Client: I have a 94-residue minibinder against a J domain-containing protein from Clostridium.

The starting design is: SLMEELKELQQKLKEAIQKDPEEAKKTVKEIKELVKEMNGEKVSGYPFLLLYRAVSKSGVLSEETKKEIKDEIREIYGIISENAKKLLEEAAKN

The target, possibly one domain of the full protein, is: MKFYEFNNEDYAYYALIGAGTEEEAKEFYEDNVAYIEGSEKDKNPRELEREEAYNNINRYYKIPESMHEYNRDRFNKSIDSEETTLFALDRYLM

In silico complex, binder last:
């Protein structure tokens, strides 16, 4: 599983998606979050390694350091499914 | 309450997506108007992501109808997002 970050600089709504390929991540985004339209079609999500994806989730949601080990266990368990998965959603939609 | 009304309409939309395209189009517009009236209250975007996915997967909606309902959900996203931003800005002042 790889991680694809749809950032607010390039896309209307932030998302971090675990998928096997960039194309799968884009398809999941369009089916589950929002159409990719206009200039967004010329952009690509950023591919992240597992550790960076986890760190970005903690930073994005401002997770206290005391919770990082607990959240890592939950994060690692969600990866085991190997299904395309939404790991983080735009904070203004939460 | 308005929140209870929203939950009822969300369930109605979920059901209509599977069997009644005209009811689905009507219901999503009713939800949009209700969410506009709920300004000042935190409204979660997660139920709308689930509905967006349900639209994508519907076997009874035409592609034109799917696009119309998805466009309405994206407008709802905008209303939720703008309200959430305002609420967070107000909290930061206090």
């Amino acid at each position: 599983m790889k991680f694809y970050e749809f950032n607010n600089e390039d896309y209307a709504y932030y998302a971090l998606i675990g998928a096997g390929t960039e194309e799968e991540a884009k398809e999941f985004y369009e089916d589950n979050v929002a159409y990719i339209e206009g200039s967004e079609k010329d952009k690509n999500p950023r591919e992240l390694e597992r550790e960076e994806a986890y760190n970005n989730i903690n930073r994005y949601y401002k997770i206290p350091e005391s919770m990082h080990e607990y959240n890592r266990d939950r994060f690692n368990k969600s990866i085991d499914s190997e299904e395309t998965t939404l790991f983080a959603l735009d904070r203004y939609l939460m | 309450s308005l929140m209870e009304e929203l939950k009822e309409l969300q369930q109605k939309l979920k059901e209509a997506i599977q069997k009644d395209p005209e009811e689905a189009k009507k219901t999503v517009k009713e939800i949009k108007e209700l969410v506009k009236e709920m300004n000042g209250e935190k409204v979660s975007g997660y139920p709308f992501l689930l509905l967006y996915r349900a639209v994508s997967k519907s076997g009874v909606l035409s592609e034109e109808t799917k696009k119309e309902i998805k466009d309405e959900i994206r407008e709802i996203y905008g209303i939720i997002s703008e309200n959430a931003k305002k609420l967070l800005e107000e909290a930061a002042k206090n």

How does the binder sit?

Consultant: All the structures and outcomes here are predicted by a model, and none is measured in an experiment. The binder lies against the target mainly with its third and fourth helices. Its Tyr52, Arg53, Ser56 and Arg74 follow the target stretch from Asp31 to Glu37. Its Gly45, Tyr46, Leu49, Ala84 and Leu88 gather around the target's C-terminal end, at Leu89, Tyr92 and Leu93. Binder Tyr77 spans both patches. Each step is made from, and compared with, the best design so far, which I call the reference.

Client: The first step puts serine in place of Gly45 and glutamate in place of Leu88. How does it fare?

Consultant: Gly45 makes a backbone-to-backbone hydrogen bond with target Leu93, and Leu88 rests against target Tyr92. The variant is inferior by the score, so the start remains the reference. It has no reliable binding pose, and this step cannot assign blame to either substitution.

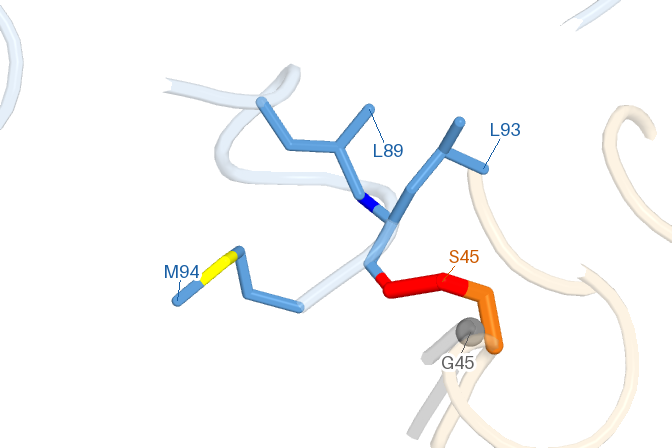
Serine in place of Gly45 near target Leu89, Leu93 and Met94, with the old residue gray, the new one orange and the target's residues blue. In every panel, a dashed line is a polar contact in that particular model; a bond that most other predictions lack is treated as absent in the text.

Client: What about leucine in place of Ala84?

Consultant: Ala84, on helix 4, touches target Tyr92. By the score, leucine is far inferior, and the binder's placement becomes uncertain. The space beside that ring probably fits a methyl group but not a bulky, branched side chain.

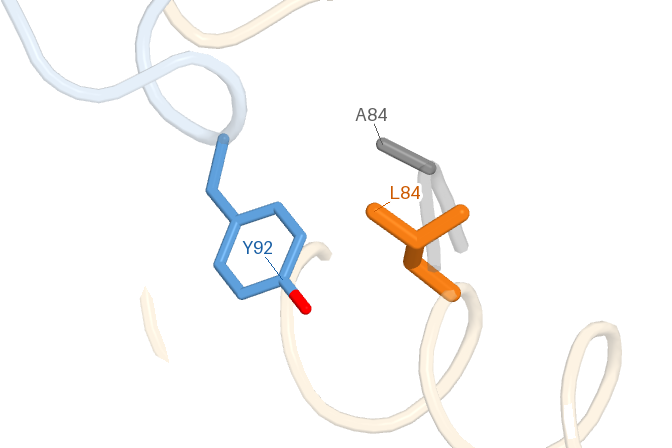
Leucine in place of Ala84, beside target Tyr92.

Client: And tryptophan in place of Tyr46, with serine in place of Leu49?

Consultant: Both helix 3 residues lean on target Leu89. This pair is far inferior by the score and gives no dependable pose. A larger ring could crowd the site, or serine could remove useful hydrophobic cover.

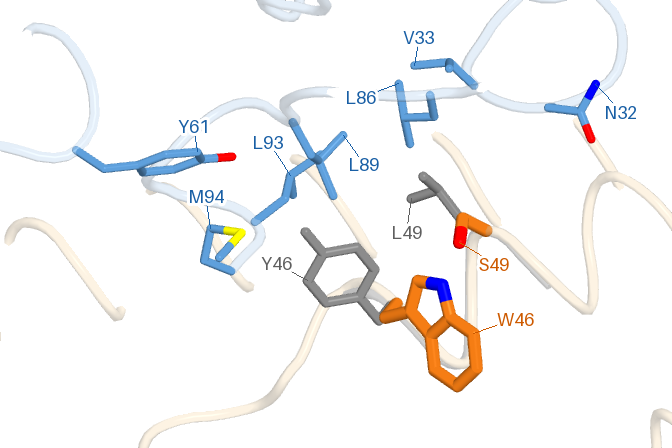
Tryptophan in place of Tyr46 and serine in place of Leu49, overlaid on the earlier pose near target Val33, Leu89 and Met94.

Client: How about lysine in place of Ser81, with glutamate in place of Leu88?

Consultant: On helix 4, Ser81 only grazes target Tyr92, while Leu88 lies against it. The result is superior by the score and becomes the reference. Lys81 hydrogen-bonds to the backbone of target Ala12, forms a salt bridge with target Asp90, and runs along target Tyr13, Tyr92 and Leu93. Glu88 pairs with target Arg91 and hydrogen-bonds to target Tyr92 while still touching it. Binder Arg74 also gains a backbone hydrogen bond with target Tyr13. Both new residues seem to combine packing with a useful polar tip, though their shares are not separated here.

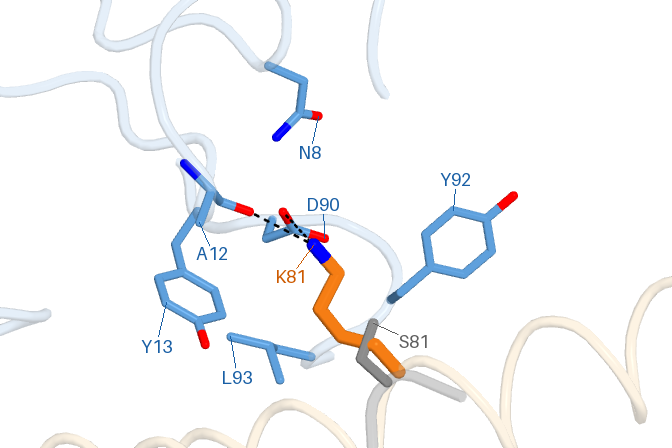
Lysine in place of Ser81, among target Ala12, Tyr13, Asp90, Tyr92 and Leu93.

Client: What does serine in place of Gly45 do on this background?

Consultant: Glycine offers its backbone hydrogen bond to target Leu93. Serine is superior by the score and is carried forward. It bonds to the backbone of target Tyr92 and nestles against target Leu93. Elsewhere, binder Tyr52 reaches target Glu30, binder Lys70 pairs with target Asp31, and binder Arg53 shifts its hydrogen bond to the backbone of target Asn32. Binder Leu49 leaves target Leu89, and Arg74 loses its new bond.

This design differs from the first step's variant only by Lys81. That isolates a benefit of the lysine, and suggests that a substitution's value can depend on its company.

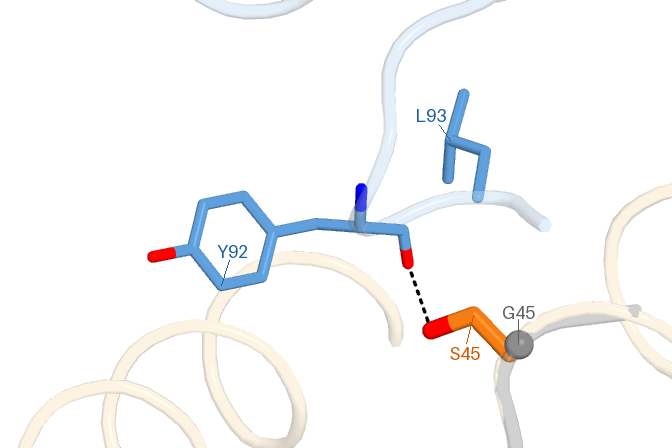
Serine in place of Gly45 near target Tyr92 and Leu93, with the old binder overlaid on the new pose.

Client: Next is tryptophan in place of both Leu49 and Arg74.

Consultant: Leu49 now touches target Val33. Arg74, on helix 4, forms salt bridges with target Glu37 and Glu40, bonds to the backbone of target Tyr35 and contacts target Tyr13. The double substitution is far inferior by the score, with no trustworthy pose. Losing the positive charge is a plausible cause, as is the added bulk at either site.

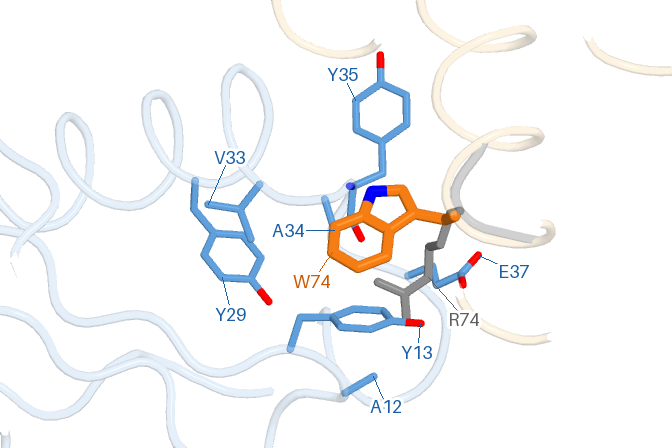
Tryptophan in place of Arg74, overlaid on the earlier pose near target Tyr13, Tyr35 and Glu37.

Client: And lysine in place of Arg53?

Consultant: Arg53, on helix 3, lies against target Asn32 and hydrogen-bonds to its backbone. Lysine proves far inferior by the score. It still touches Asn32 but drops the bond, and binder Lys70 loses its salt bridge to target Asp31. New bonds from binder Lys42 and Ser45 to the target's C-terminal backbone do not compensate. Arginine's reach and hydrogen-bonding geometry apparently matter beyond its charge.

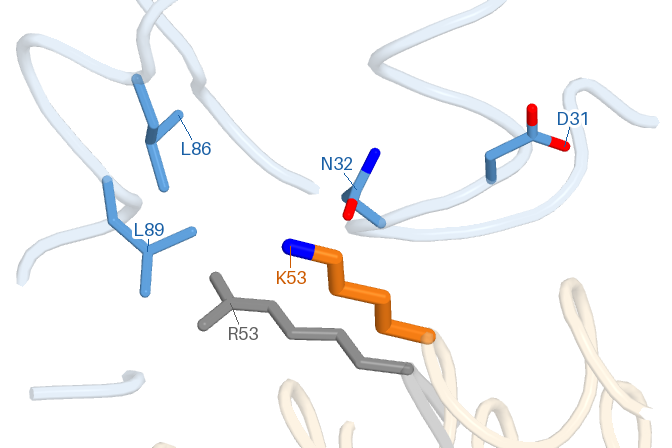
Lysine in place of Arg53, near target Asp31, Asn32, Leu86 and Leu89.

Client: What happens with valine in place of Lys81?

Consultant: In the reference, Lys81 bonds to the backbone of target Ala12 and contacts target Tyr13 and Tyr92. Valine is far inferior by the score, leaving the pose unresolved. It is presumably too short to span those rings, and its side chain cannot donate a hydrogen bond.

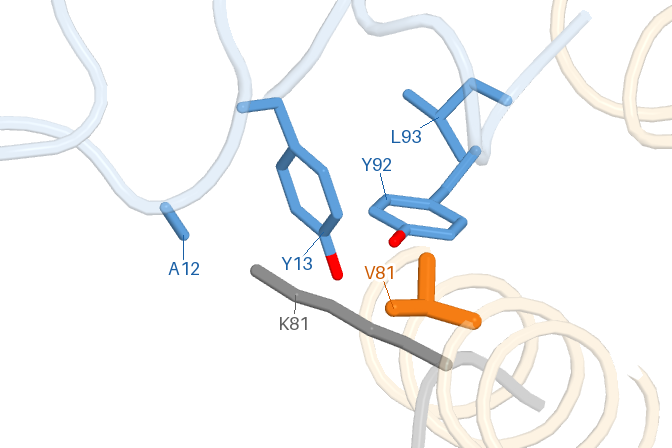
Valine in place of Lys81, near target Ala12, Tyr13, Tyr92 and Leu93.

Client: Then lysine in place of Tyr46, with leucine in place of Tyr52?

Consultant: Tyr46 now rests on target Met94. Tyr52, also on helix 3, covers target Glu30 through Ala34 and hydrogen-bonds to the backbones of target Glu30 and Tyr35. By the score this combination is far inferior, and no clear pose emerges. Losing Tyr52's broad footprint is a likely cause, but two rings are removed at once.

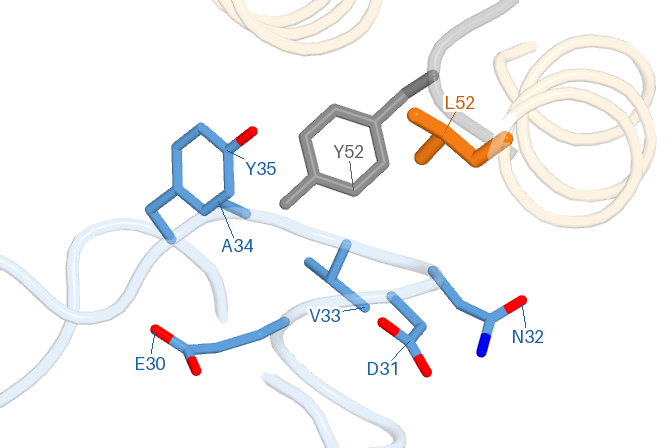
Leucine in place of Tyr52, along target Glu30 through Tyr35.

Client: How about asparagine in place of Arg53 and phenylalanine in place of Arg74?

Consultant: Arg53 holds target Asn32, while Arg74 engages target Tyr13, Tyr35, Glu37 and Glu40. The variant comes out far inferior by the score and cannot be placed with confidence. Removing two positive charges opposite an acidic stretch probably hurts, although neither substitution is isolated.

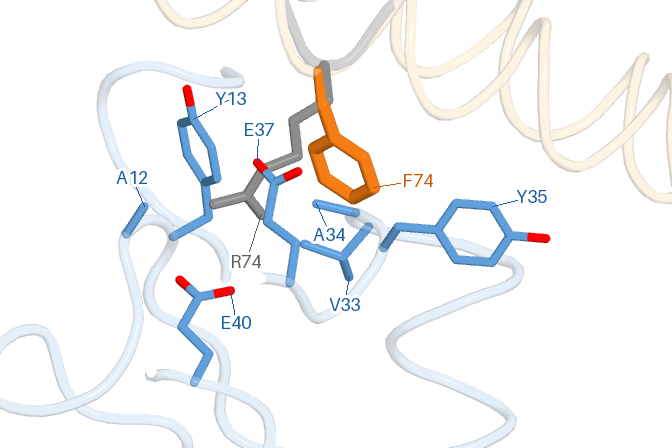
Phenylalanine in place of Arg74, overlaid on the earlier pose near target Tyr13, Tyr35, Glu37 and Glu40.

Client: What of arginine in place of Tyr52?

Consultant: The tyrosine lies across target Glu30 through Ala34, bonded to the backbone at either end of that stretch. Arginine is far inferior by the score, without a settled pose. Despite the nearby acids, this spot seems to need the ring and its hydroxyl more than a positive charge.

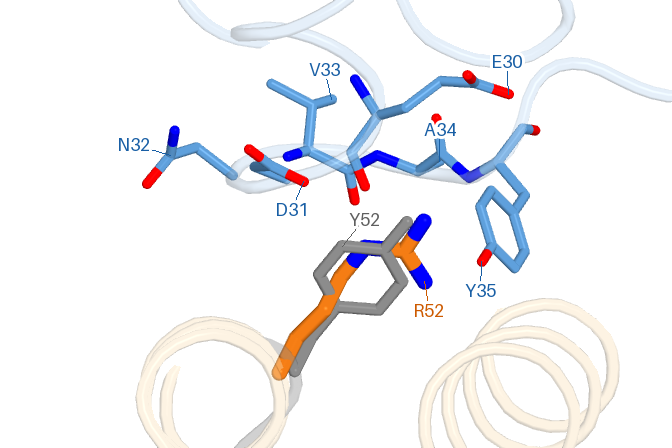
Arginine in place of Tyr52, overlaid on the earlier pose along target Glu30 through Tyr35.

Client: And leucine in place of Asp71, with arginine in place of Lys81?

Consultant: Asp71, on helix 4, sits near target Glu37, another negative charge. Lys81 contacts target Ala12, Tyr13 and Tyr92. This pair is superior by the score, and both enter the reference. Leu71 settles against target Tyr35 and Glu37, while Arg81 keeps lysine's backbone bond and ring contacts. Trading charge repulsion for packing is a plausible explanation, but arginine may contribute too.

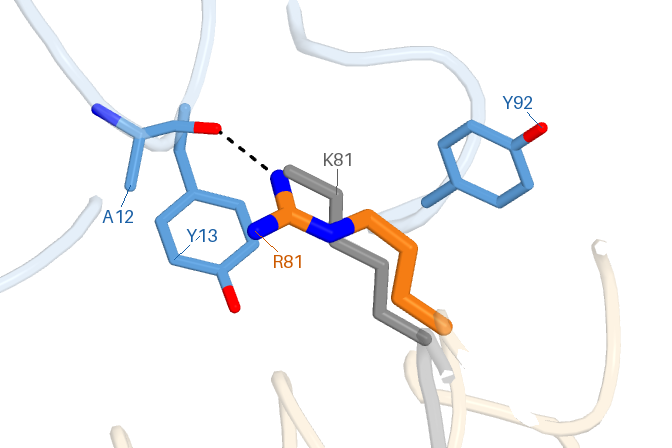
Arginine in place of Lys81, beside target Ala12, Tyr13 and Tyr92.

Client: What does aspartate in place of Arg53 do?

Consultant: Arg53 still touches target Asn32 and bonds to its backbone. By the score, aspartate is far inferior, and its pose is unreliable. It cannot donate that bond, and its charge may be repelled by target Asp31.

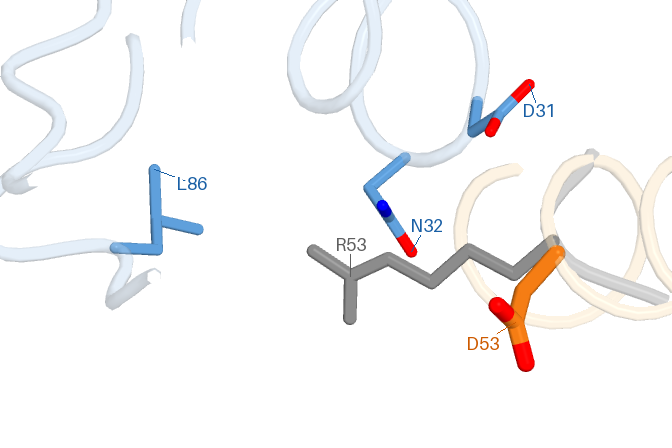
Aspartate in place of Arg53, overlaid on the earlier pose near target Asp31, Asn32 and Leu86.

Client: Next is methionine in place of Ser45, with serine in place of Tyr52.

Consultant: Ser45 bonds to the backbone of target Tyr92 and touches target Leu93, while Tyr52 spans target Glu30 to Tyr35. Together the substitutions are far inferior by the score, yielding no convincing pose. Methionine may crowd a close approach, serine may leave a gap where the ring sits, or both.

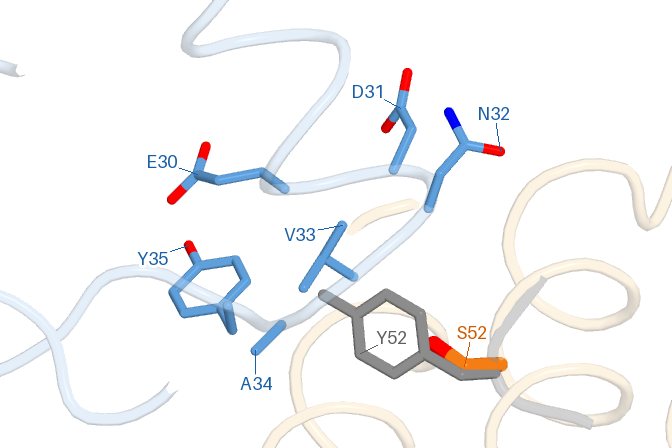
Serine in place of Tyr52, overlaid on the earlier pose along target Glu30 through Tyr35.

Client: And isoleucine in place of Tyr52?

Consultant: Tyr52 has its broad contact and its bonds to the backbones of target Glu30 and Tyr35. Isoleucine is far inferior by the score. It reaches only target Asp31 and Asn32 and makes neither bond. Binder Ser56 gains a hydrogen bond to target Asp31, but binder Tyr46 leaves target Met94, and binder Lys67 nears the like-charged target Lys41. Hydrophobicity alone appears insufficient here.

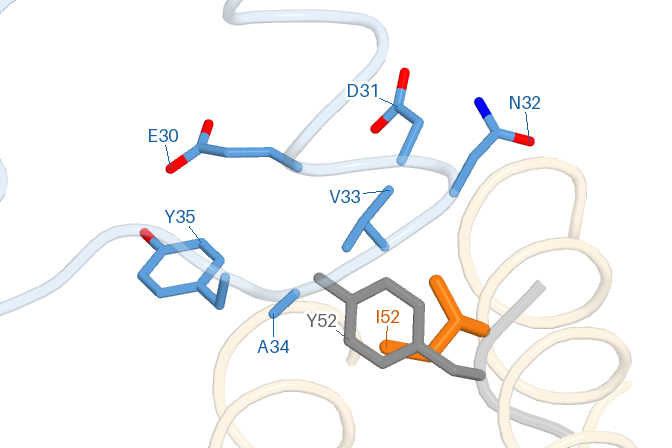
Isoleucine in place of Tyr52, along target Glu30 through Tyr35.

Client: How about glutamate in place of Ser56 and phenylalanine in place of Glu88?

Consultant: Ser56, on helix 3, touches target Asp31 and bonds to its backbone. Glu88 pairs with target Arg91 and bonds to target Tyr92. The outcome is far inferior by the score, with the pose in doubt. Glutamate could repel target Asp31, while phenylalanine cannot make Glu88's polar contacts, so either may be responsible.

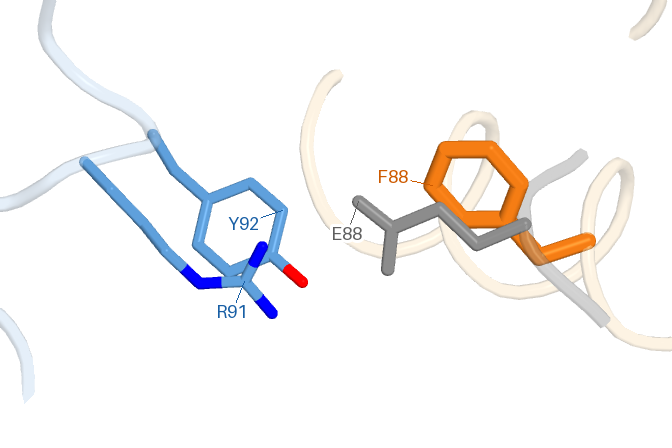
Phenylalanine in place of Glu88, overlaid on the earlier pose beside target Arg91 and Tyr92.

Client: What about phenylalanine in place of Tyr46?

Consultant: Tyr46 rests on target Met94. The two designs are about level by the score, so the reference keeps tyrosine. Phenylalanine makes the same contact, suggesting that the hydroxyl adds little here.

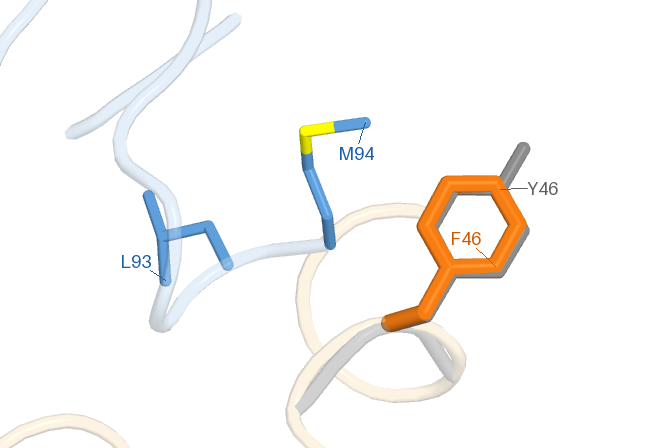
Phenylalanine in place of Tyr46, near target Leu93 and Met94.

Client: Which design is best overall?

Consultant: The one carrying Ser45, Leu71, Arg81 and Glu88. It is far superior to the start by the score, and its interface is predicted with confidence.

Its sequence is: SLMEELKELQQKLKEAIQKDPEEAKKTVKEIKELVKEMNGEKVSSYPFLLLYRAVSKSGVLSEETKKEIKLEIREIYGIIRENAKKLEEEAAKN

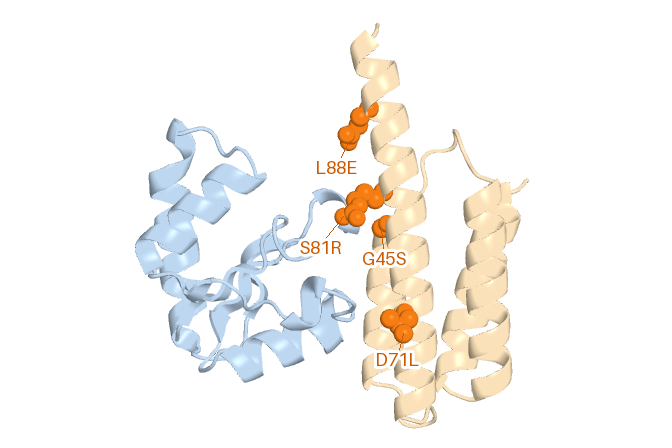
The whole final complex, with the target pale blue, the binder pale orange and the side chains that differ from the start as orange spheres.

Client: So what does this target want from a binder?

Consultant: Along the target's acidic stretch from Glu30 to Glu40, the predictions favor side chains that both pack and hydrogen-bond to its backbone: binder Tyr52, Arg53, Ser56, Arg74 and Tyr77. Single substitutions support tyrosine at 52 and arginine at 53. Ser56, the salt-bridging Arg74 and the uncharged Leu71 are judged only in pairs, and Tyr77 only by its contacts.

Around target Tyr92, they favor a long, positive hydrogen-bond donor at binder position 81, a small residue at 84 and, alongside that donor, serine at 45 and glutamate at 88. Either tyrosine or phenylalanine serves at 46. They disfavor removing the ring at 52, replacing Arg53 even with lysine, putting a short side chain at 81 or a bulky one at 84, and probably setting a negative charge against target Asp31 or Glu37.